The target is a CBM2 domain-containing protein from Catellatospora: MRRTIAAAVTLLAVALPAPASAEPAVTCVYTFTAYPNGFTATIDIRNQGPRLDSWSLRWTVPDGTQLGNAWAARMTQPTPLELTAVNQPWNGTVASGGRISFGWTAVAPTATTPTDITVNGTRC

The starting antibody Fv: VH: EVQLLESGGGLVQPGGSLRLSCAASGLTFDDVLMTWVRQAPGKGLEWVSGILWNGGNTYYADSVKGRFTISRDNSKNTLYLQMNSLRAEDTAVYYCAKHGQGPTERDYWGQGTLVTVSS VL: DIQMTQSPSSLSASVGDRVTITCRSSQGIDLFLAWYQQKPEKAPQSLIYATSILASGVPSRFSGSGSGTDFTLTISNLQPEDFATYYCQQYVFVPYTFGGGTKVEIK

Predicted complex (target, then binder):
């Protein structure tokens, strides 16, 4: 007397590794309000990557732009066509999935959305 | 906690020169606009000049353009106003001010220094 | 430059009165409007910023309102220490121009 035992073969599903994400680590949302002699603007920095411990931004502006007041960032105008922004001592940390905003005013003949904003050297 | 202290005012003849200083304390140097505001005796407030803390952009009221120069020395935490070709109408108390970091922060003002331009 | 027109230039009122000071800008300035109180021989002191936000330590009898080009400072229940000159200022674009001032005299 022989009982035949059928061995159940468990199929091991090999999950393919997820493709390496090309998702941008940091994105920016630029908004502005134009006035006859200038504009107000904000940048909302959105971090989808690892925690940022600091942030530094650079972008270009139209000719005739003169930086006025700024908030939530230390801003400079190192050349007539460039603005920079760096974090304050208390707001440099942006958690993964977090965001931070800063804003400024400028005297300018025109107001446009920059296309070349970088955060820590990377286009956002 | 922020303190601003002006100095360098005094009596000067028309056509003369004077340099004002504003020593800042309790202030982390950043790229906010620092300004000079003046008030002639018995008159209102007049915005005179402003500078970004990095020295990149300077701004002047039309009444002082070409005669006044705003500057700063970050190593001394000090703002300056060089006043040349002084006129009687430049007689005023001169205040330095730090504008707040955006629409939700207040300004800070010094106590002022008197400049008298008289022959 | 943005012109700031402040009225009245002076007023007299009694303790307990409600007084209103107006400020008009020559163009839109959103909410970038500050009010200052200045007592004789003193530096101006921040009273209100962002049109309606009281600076730290300012009594609740002070209030600010408005938007765009038309702004109002109101003092309810006027007190003897409110004898001062009041200035509005726009701070959206340099030069950050001031109104001409309103001198409040207590009867």
């Amino acid at each position: 007397m022989r009982r035949t035992i059928a061995a159940a073969v468990t199929l091991l599903a090999v999950a393919l590794p997820a493709p390496a994400s090309a998702e941008p680590a940091v994105t920016c949302v630029y908004t502005f309000t134009a006035y006859p002699n200038g504009f107000t603007a904000t940048i909302d920095i959105r971090n989808q990557g690892p925690r940022l411990d600091s942030w530094s931004l650079r972008w270009t502006v139209p000719d005739g732009t003169q930086l006025g007041n700024a908030w939530a960032a230390r801003m400079t105008q190192p050349t007539p066509l460039e603005l920079t922004a760096v974090n304050q001592p208390w707001n440099g940390t942006v958690a993964s999935g977090g965001r931070i905003s800063f804003g400024w005013t400028a005297v300018a003949p025109t107001a446009t959305t920059p296309t070349d904003i970088t955060v820590n050297g990377t286009r956002c | 906690e922020v303190q601003l202290l002006e100095s360098g005012g005094g009596l000067v003849q028309p056509g003369g020169s004077l340099r004002l200083s504003c020593a800042a304390s309790g202030l982390t140097f950043d790229d906010v606009l620092m300004t000079w505001v003046r008030q002639a005796p018995g008159k209102g407030l007049e915005w005179v000049s402003g500078i970004l803390w990095n020295g990149g952009n300077t701004y002047y009221a039309d009444s002082v353009k070409g005669r006044f120069t705003i500057s700063r020395d970050n190593s001394k935490n000090t703002l300056y106003l060089q006043m040349n070709s002084l006129r009687a109408e430049d007689t005023a108390v001169y205040y330095c001010a730090k504008h707040g970091q955006g629409p939700t922060e207040r300004d800070y003002w010094g106590q002022g220094t008197l400049v008298t331009v008289s022959s | 430059d943005i012109q700031m027109t402040q009225s009245p230039s002076s007023l007299s009122a009694s303790v307990g009165d409600r007084v209103t000071i107006t400020c008009r800008s020559s163009q839109g300035i959103d909410l970038f409007l500050a009010w200052y109180q200045q007592k004789p021989e003193k530096a101006p002191q921040s009273l209100i910023y962002a049109t309606s936000i009281l600076a730290s330590g300012v009594p609740s009898r002070f209030s600010g309102s408005g938007s765009g080009t038309d702004f109002t400072l109101t003092i309810s229940n006027l007190q003897p220490e409110d004898f001062a000159t009041y200035y509005c200022q726009q701070y959206v674009f340099v030069p950050y121009t001031f109104g001409g001032g309103t001198k409040v005299e207590i009867k």

The site spans target strands bearing Tyr35, Gly38–Thr40, Gln66–Trp71, Arg74–Thr76, Val86 and Thr105–Val107, plus adjoining loops. Numbering runs sequentially along each chain. Every structure and binding verdict here comes from prediction, not measurement. Each candidate is made from and compared with the template, the best design so far.

## Candidate 1

Problem: Light-chain Asp30, in CDR-L1, grazes target Tyr35. What does D30P do?

Solution: Computed binding goes up, and D30P enters the template. Pro30 rests against Tyr35, whose aromatic ring probably suits proline better than a carboxylate. Light-chain Gln27 and Phe32 gain packing with target Pro36 and Thr105, respectively.

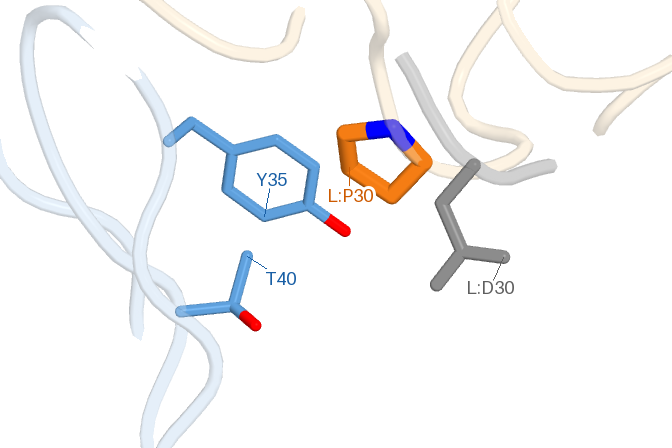
Light-chain D30P, old side chain gray and new orange, with target Tyr35 and Thr40 in blue. The close-ups each come from a single predicted structure, whose polar contacts are dashed; only those that persist from model to model count as bonds in the text.

## Candidate 2

Problem: Heavy-chain Tyr59, in CDR-H2, lies against target Gln66 and hydrogen-bonds to the Leu67 backbone. How does Y59K fare?

Solution: The prediction is about level, so the template stays. Lys59 only brushes those residues; new packing between heavy-chain Trp53 and target Thr76 may compensate.

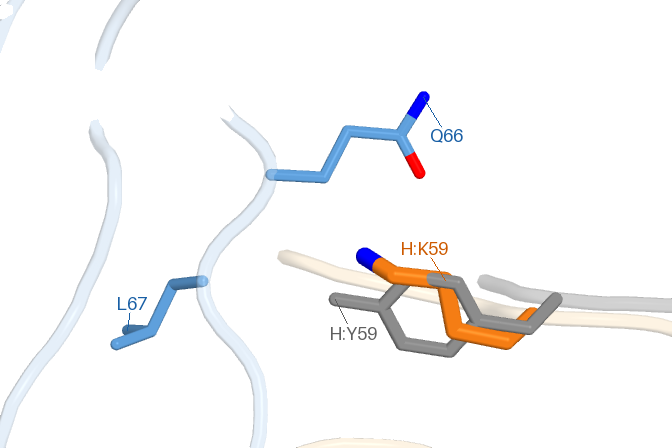
Heavy-chain Y59K with target Gln66 and Leu67.

## Candidate 3

Problem: Heavy-chain Phe29 skims target Arg74; light-chain Gln27 meets target Pro36 and hydrogen-bonds to Asn37. What follows from heavy-chain F29W + light-chain Q27Y?

Solution: Computed binding hardly moves, and neither is kept. Tyr27 retains glutamine's contacts and adds target Tyr35, while Trp29 has no stable contact. The effects could be small or cancel.

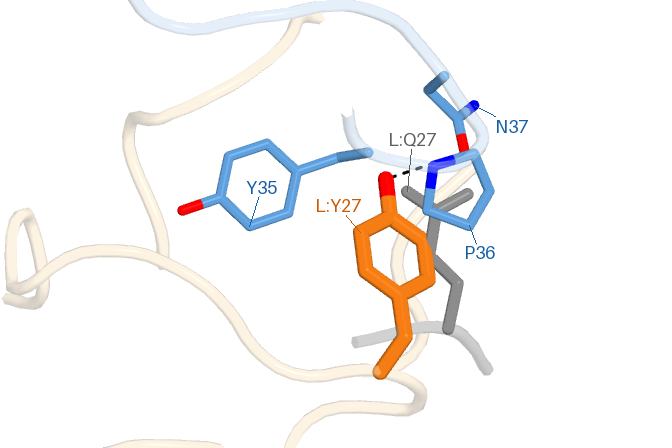
Light-chain Q27Y with target Tyr35, Pro36 and Asn37.

## Candidate 4

Problem: The backbone of light-chain Val92, in CDR-L3, hydrogen-bonds to target Thr105. What about V92I?

Solution: It is a comparable predicted binder and is set aside. Ile92 keeps that bond and reaches target Tyr35 and Thr40, apparently to little benefit.

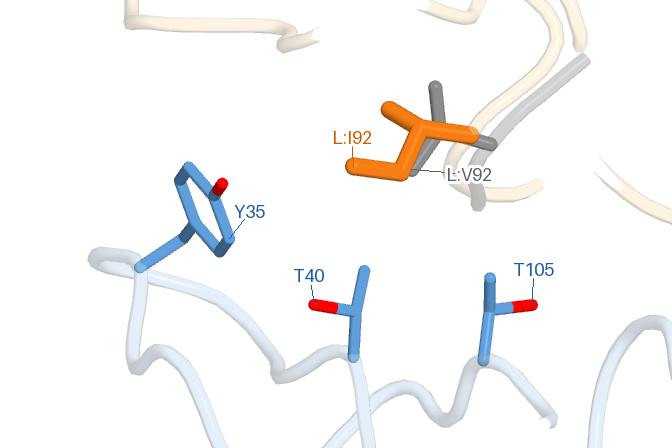
Light-chain V92I with target Tyr35, Thr40 and Thr105.

## Candidate 5

Problem: Light-chain Phe32 contacts target Trp71 and Thr105; light-chain Phe93 nestles among target Tyr35, Gly38, Phe39, Ala106 and Val107. How does F32M + F93Y compare?

Solution: The pair comes out behind in the prediction and is dropped. Met32 keeps both partners. Tyr93 loses Tyr35 but gains Thr105 and a hydrogen bond to the Phe39 backbone. Burying a hydroxyl or losing the ring at 32 may cost, but neither mutation is isolated.

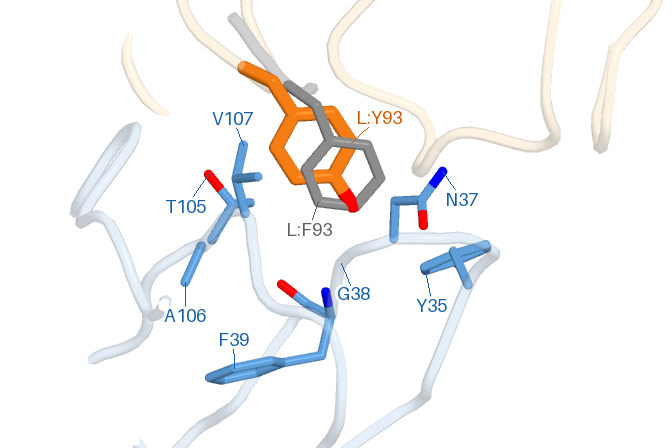
Light-chain F93Y with target Tyr35, Asn37–Phe39 and Thr105–Val107.

## Candidate 6

Problem: Light-chain Phe93 occupies that same largely nonpolar patch. What happens with F93R?

Solution: Computed binding drops sharply, so Phe93 stays. No reliable pose emerges; the patch probably accommodates a charge poorly.

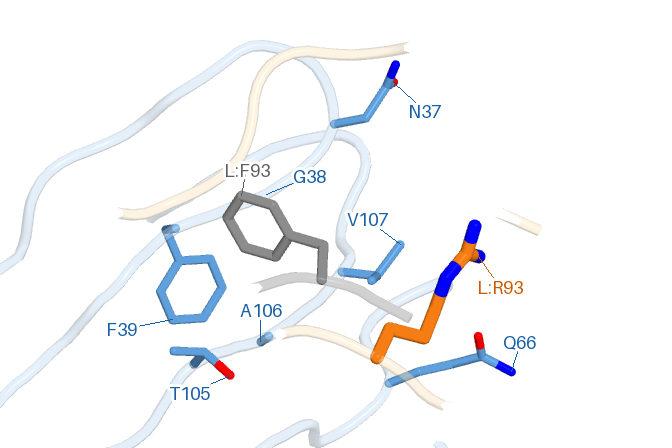
Light-chain F93R with target Asn37–Phe39, Gln66 and Thr105–Val107.

## Candidate 7

Problem: Heavy-chain Gln101, in CDR-H3, lightly touches target Asn69, Ala70 and Trp71. Does Q101D matter?

Solution: Predicted binding is essentially unchanged, and Gln101 remains. Asp101 grazes Asn69 and Ala70, suggesting neither side chain contributes much in this template.

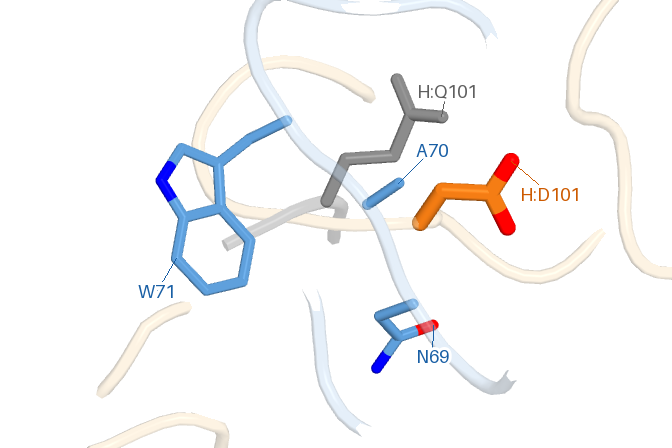
Heavy-chain Q101D with target Asn69, Ala70 and Trp71.

## Candidate 8

Problem: Light-chain Pro30 rests on target Tyr35. What does P30V bring?

Solution: It is predicted to impair binding and is discarded. A backbone hydrogen bond to Tyr35 replaces the packing, and heavy-chain Pro103 loses its packing with target Trp71. Proline's ring may seat the antibody better.

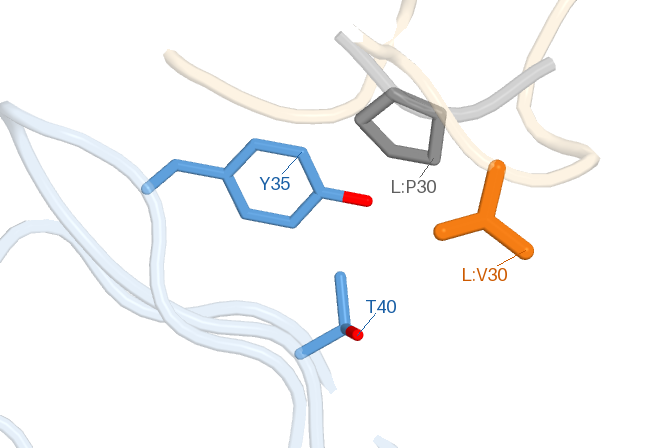
Light-chain P30V with target Tyr35 and Thr40.

## Candidate 9

Problem: Light-chain Ile29, in CDR-L1, scarcely reaches target Tyr35. How does I29Y fare?

Solution: It is a far poorer predicted binder and is rejected. With the pose uncertain, contacts offer no explanation; bulky tyrosine may disrupt the loop's internal packing.

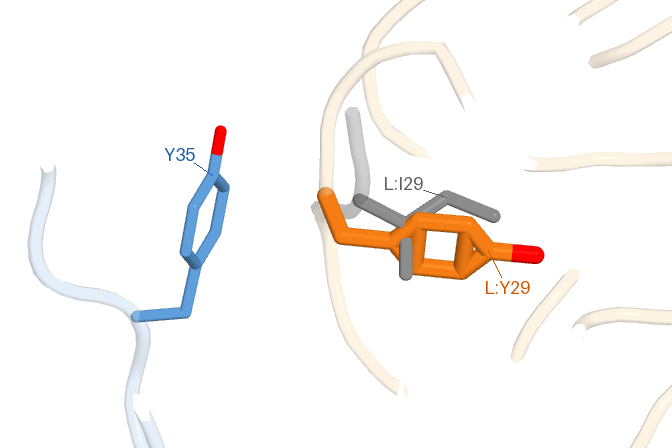
Light-chain I29Y overlaid on the template's pose, with target Tyr35.

## Candidate 10

Problem: Heavy-chain Asp31 and Leu33, in CDR-H1, lack stable target contacts in the template. What comes of D31Y + L33M?

Solution: Computed binding rises greatly, and both are carried forward. Tyr31 lies against target Arg74 and Pro89, good partners for an aromatic face. Heavy-chain Trp53 gains target Thr76, and the light-chain Tyr91 backbone bonds to target Asn69. Met33 makes no lasting contact but could act indirectly, so credit belongs to the pair.

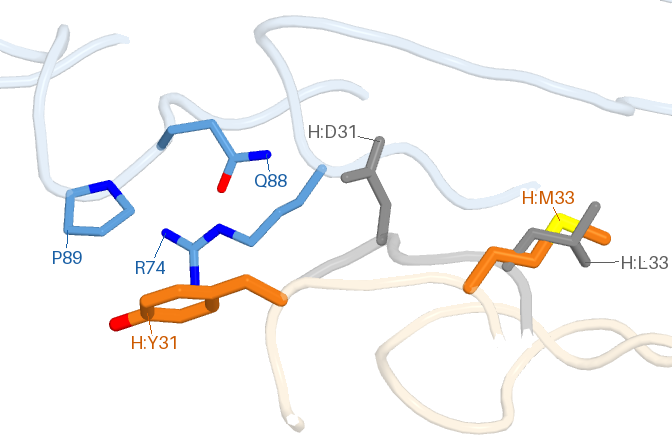
Heavy-chain D31Y + L33M with target Arg74, Gln88 and Pro89, the old binder overlaid on the new pose.

## Candidate 11

Problem: Heavy-chain Asn57 hydrogen-bonds to the target's Gln77 backbone, and heavy-chain Pro103 leans on target Trp71. What does N57Y + P103T do?

Solution: It falls far behind in the prediction, and the template stands. The pose changes: Tyr57 meets target Gly64, while Thr103 only skims target Ala73–Met75 and Gln88. Either original contact may help orient the antibody.

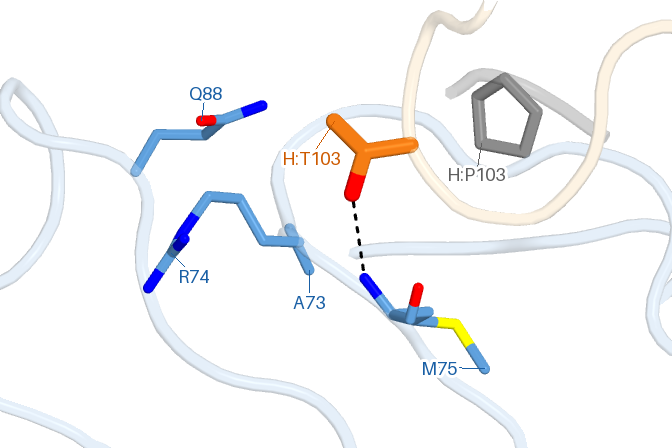
Heavy-chain P103T with target Ala73–Met75 and Gln88, the old binder overlaid on the new pose.

## Candidate 12

Problem: Light-chain Pro30 now contacts target Tyr35 and Thr40. How does P30L compare?

Solution: Computed binding goes down, so proline stays. Leu30 keeps both partners, but light-chain Gln27 loses its packing with target Pro36. Since aspartate, valine and leucine all trail proline, backbone rigidity probably matters.

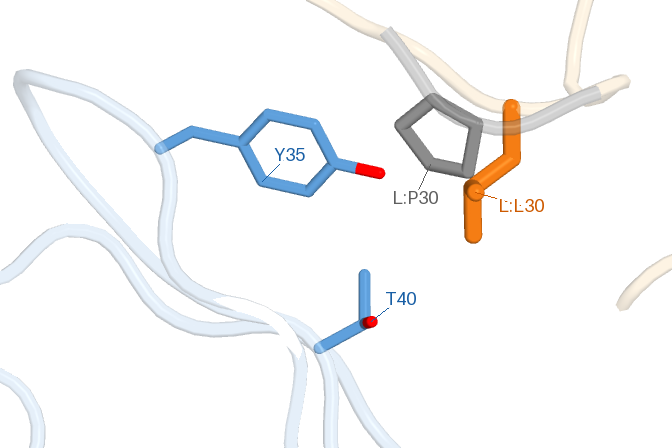
Light-chain P30L with target Tyr35 and Thr40.

## Candidate 13

Problem: Heavy-chain Tyr59 engages target Gln66 and Leu67, and heavy-chain Pro103 meets target Trp71. What about Y59I + P103S?

Solution: The pair is predicted to impair binding severely and is dropped. In an altered pose, Ile59 grazes target Val107 and Ser103 has no settled contact. Candidate 11 also replaces Pro103, making its loss a plausible but unproven cause.

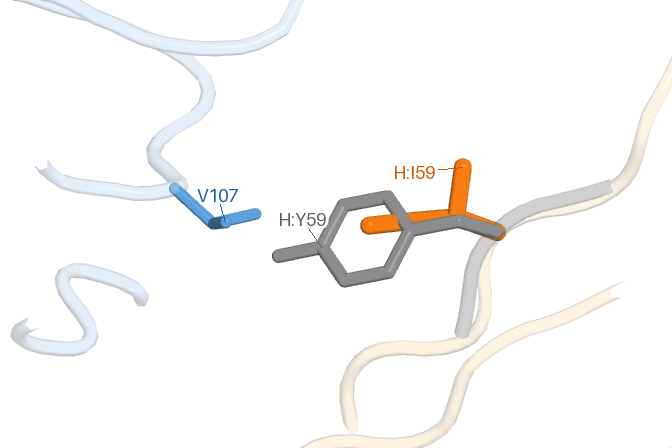
Heavy-chain Y59I with target Val107, the old binder overlaid on the new pose.

## Candidate 14

Problem: Heavy-chain Val32, in CDR-H1, has no persistent target contact. What follows from V32Y?

Solution: It is a better predicted binder and becomes the template. Tyr32 also lacks stable contact, but heavy-chain His99 now hydrogen-bonds to target Asn69, and heavy-chain Gln101 and Thr104 press against target Trp71. Tyrosine may brace CDR-H3.

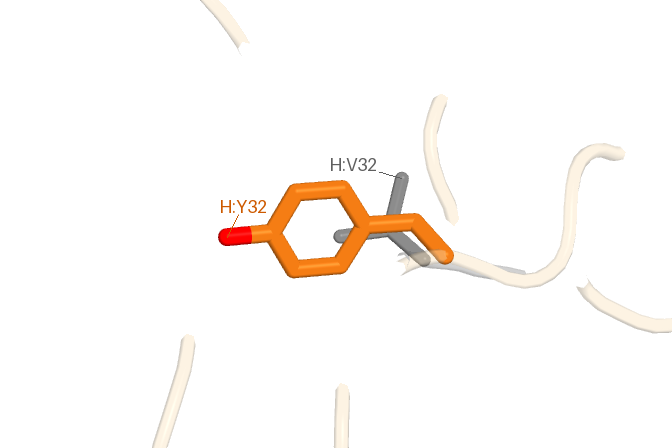
Heavy-chain V32Y, with no target residue near enough to draw.

## Candidate 15

Problem: Heavy-chain Leu52, in CDR-H2, brushes target Leu67, Met75 and Thr76. What does L52N do?

Solution: It comes out ahead in the prediction and is kept. Asn52 hydrogen-bonds to Thr76 and the Met75 backbone. Heavy-chain Asn54 also bonds to Thr76, as does Trp53 in place of its packing there. A small amide probably matches these polar groups better than leucine.

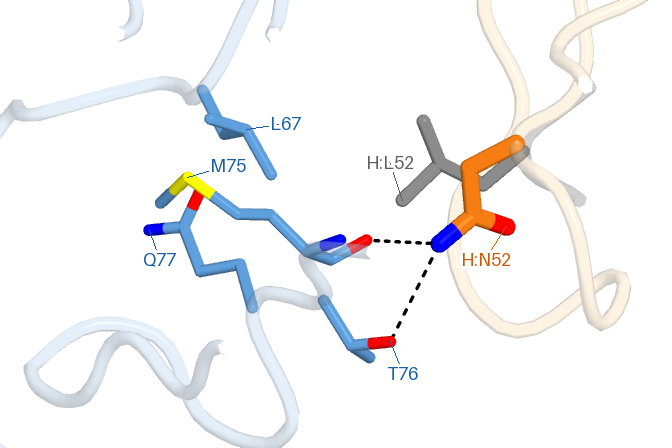
Heavy-chain L52N with target Leu67 and Met75–Gln77.

## What the target wants

The best design is candidate 15, a far better predicted binder than the start, with a confidently modelled interface. It carries light-chain D30P and heavy-chain D31Y + V32Y + L33M + L52N.

Its sequence: VH: EVQLLESGGGLVQPGGSLRLSCAASGLTFDYYMMTWVRQAPGKGLEWVSGINWNGGNTYYADSVKGRFTISRDNSKNTLYLQMNSLRAEDTAVYYCAKHGQGPTERDYWGQGTLVTVSS VL: DIQMTQSPSSLSASVGDRVTITCRSSQGIPLFLAWYQQKPEKAPQSLIYATSILASGVPSRFSGSGSGTDFTLTISNLQPEDFATYYCQQYVFVPYTFGGGTKVEIK

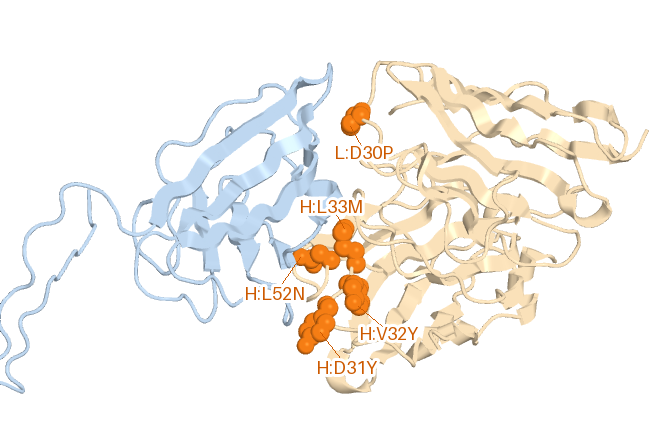
The final complex, target pale blue and binder pale orange, with mutated side chains as orange spheres.

The predictions favor rigid light-chain Pro30 against target Tyr35 and nonpolar, aromatic light-chain Phe93 in the adjoining patch. In the heavy chain, they favor aromatic Tyr31 on target Arg74 and Pro89 (tested only with Met33), a supporting Tyr32, and polar Asn52 beside target Met75 and Thr76. CDR-H3 supplies hydrogen bonds to target Asn69 and packing around Trp71.

They argue against arginine at light-chain 93, tyrosine at light-chain 29, valine or leucine at light-chain 30, light-chain F32M + F93Y, and the paired mutations that remove heavy-chain Pro103.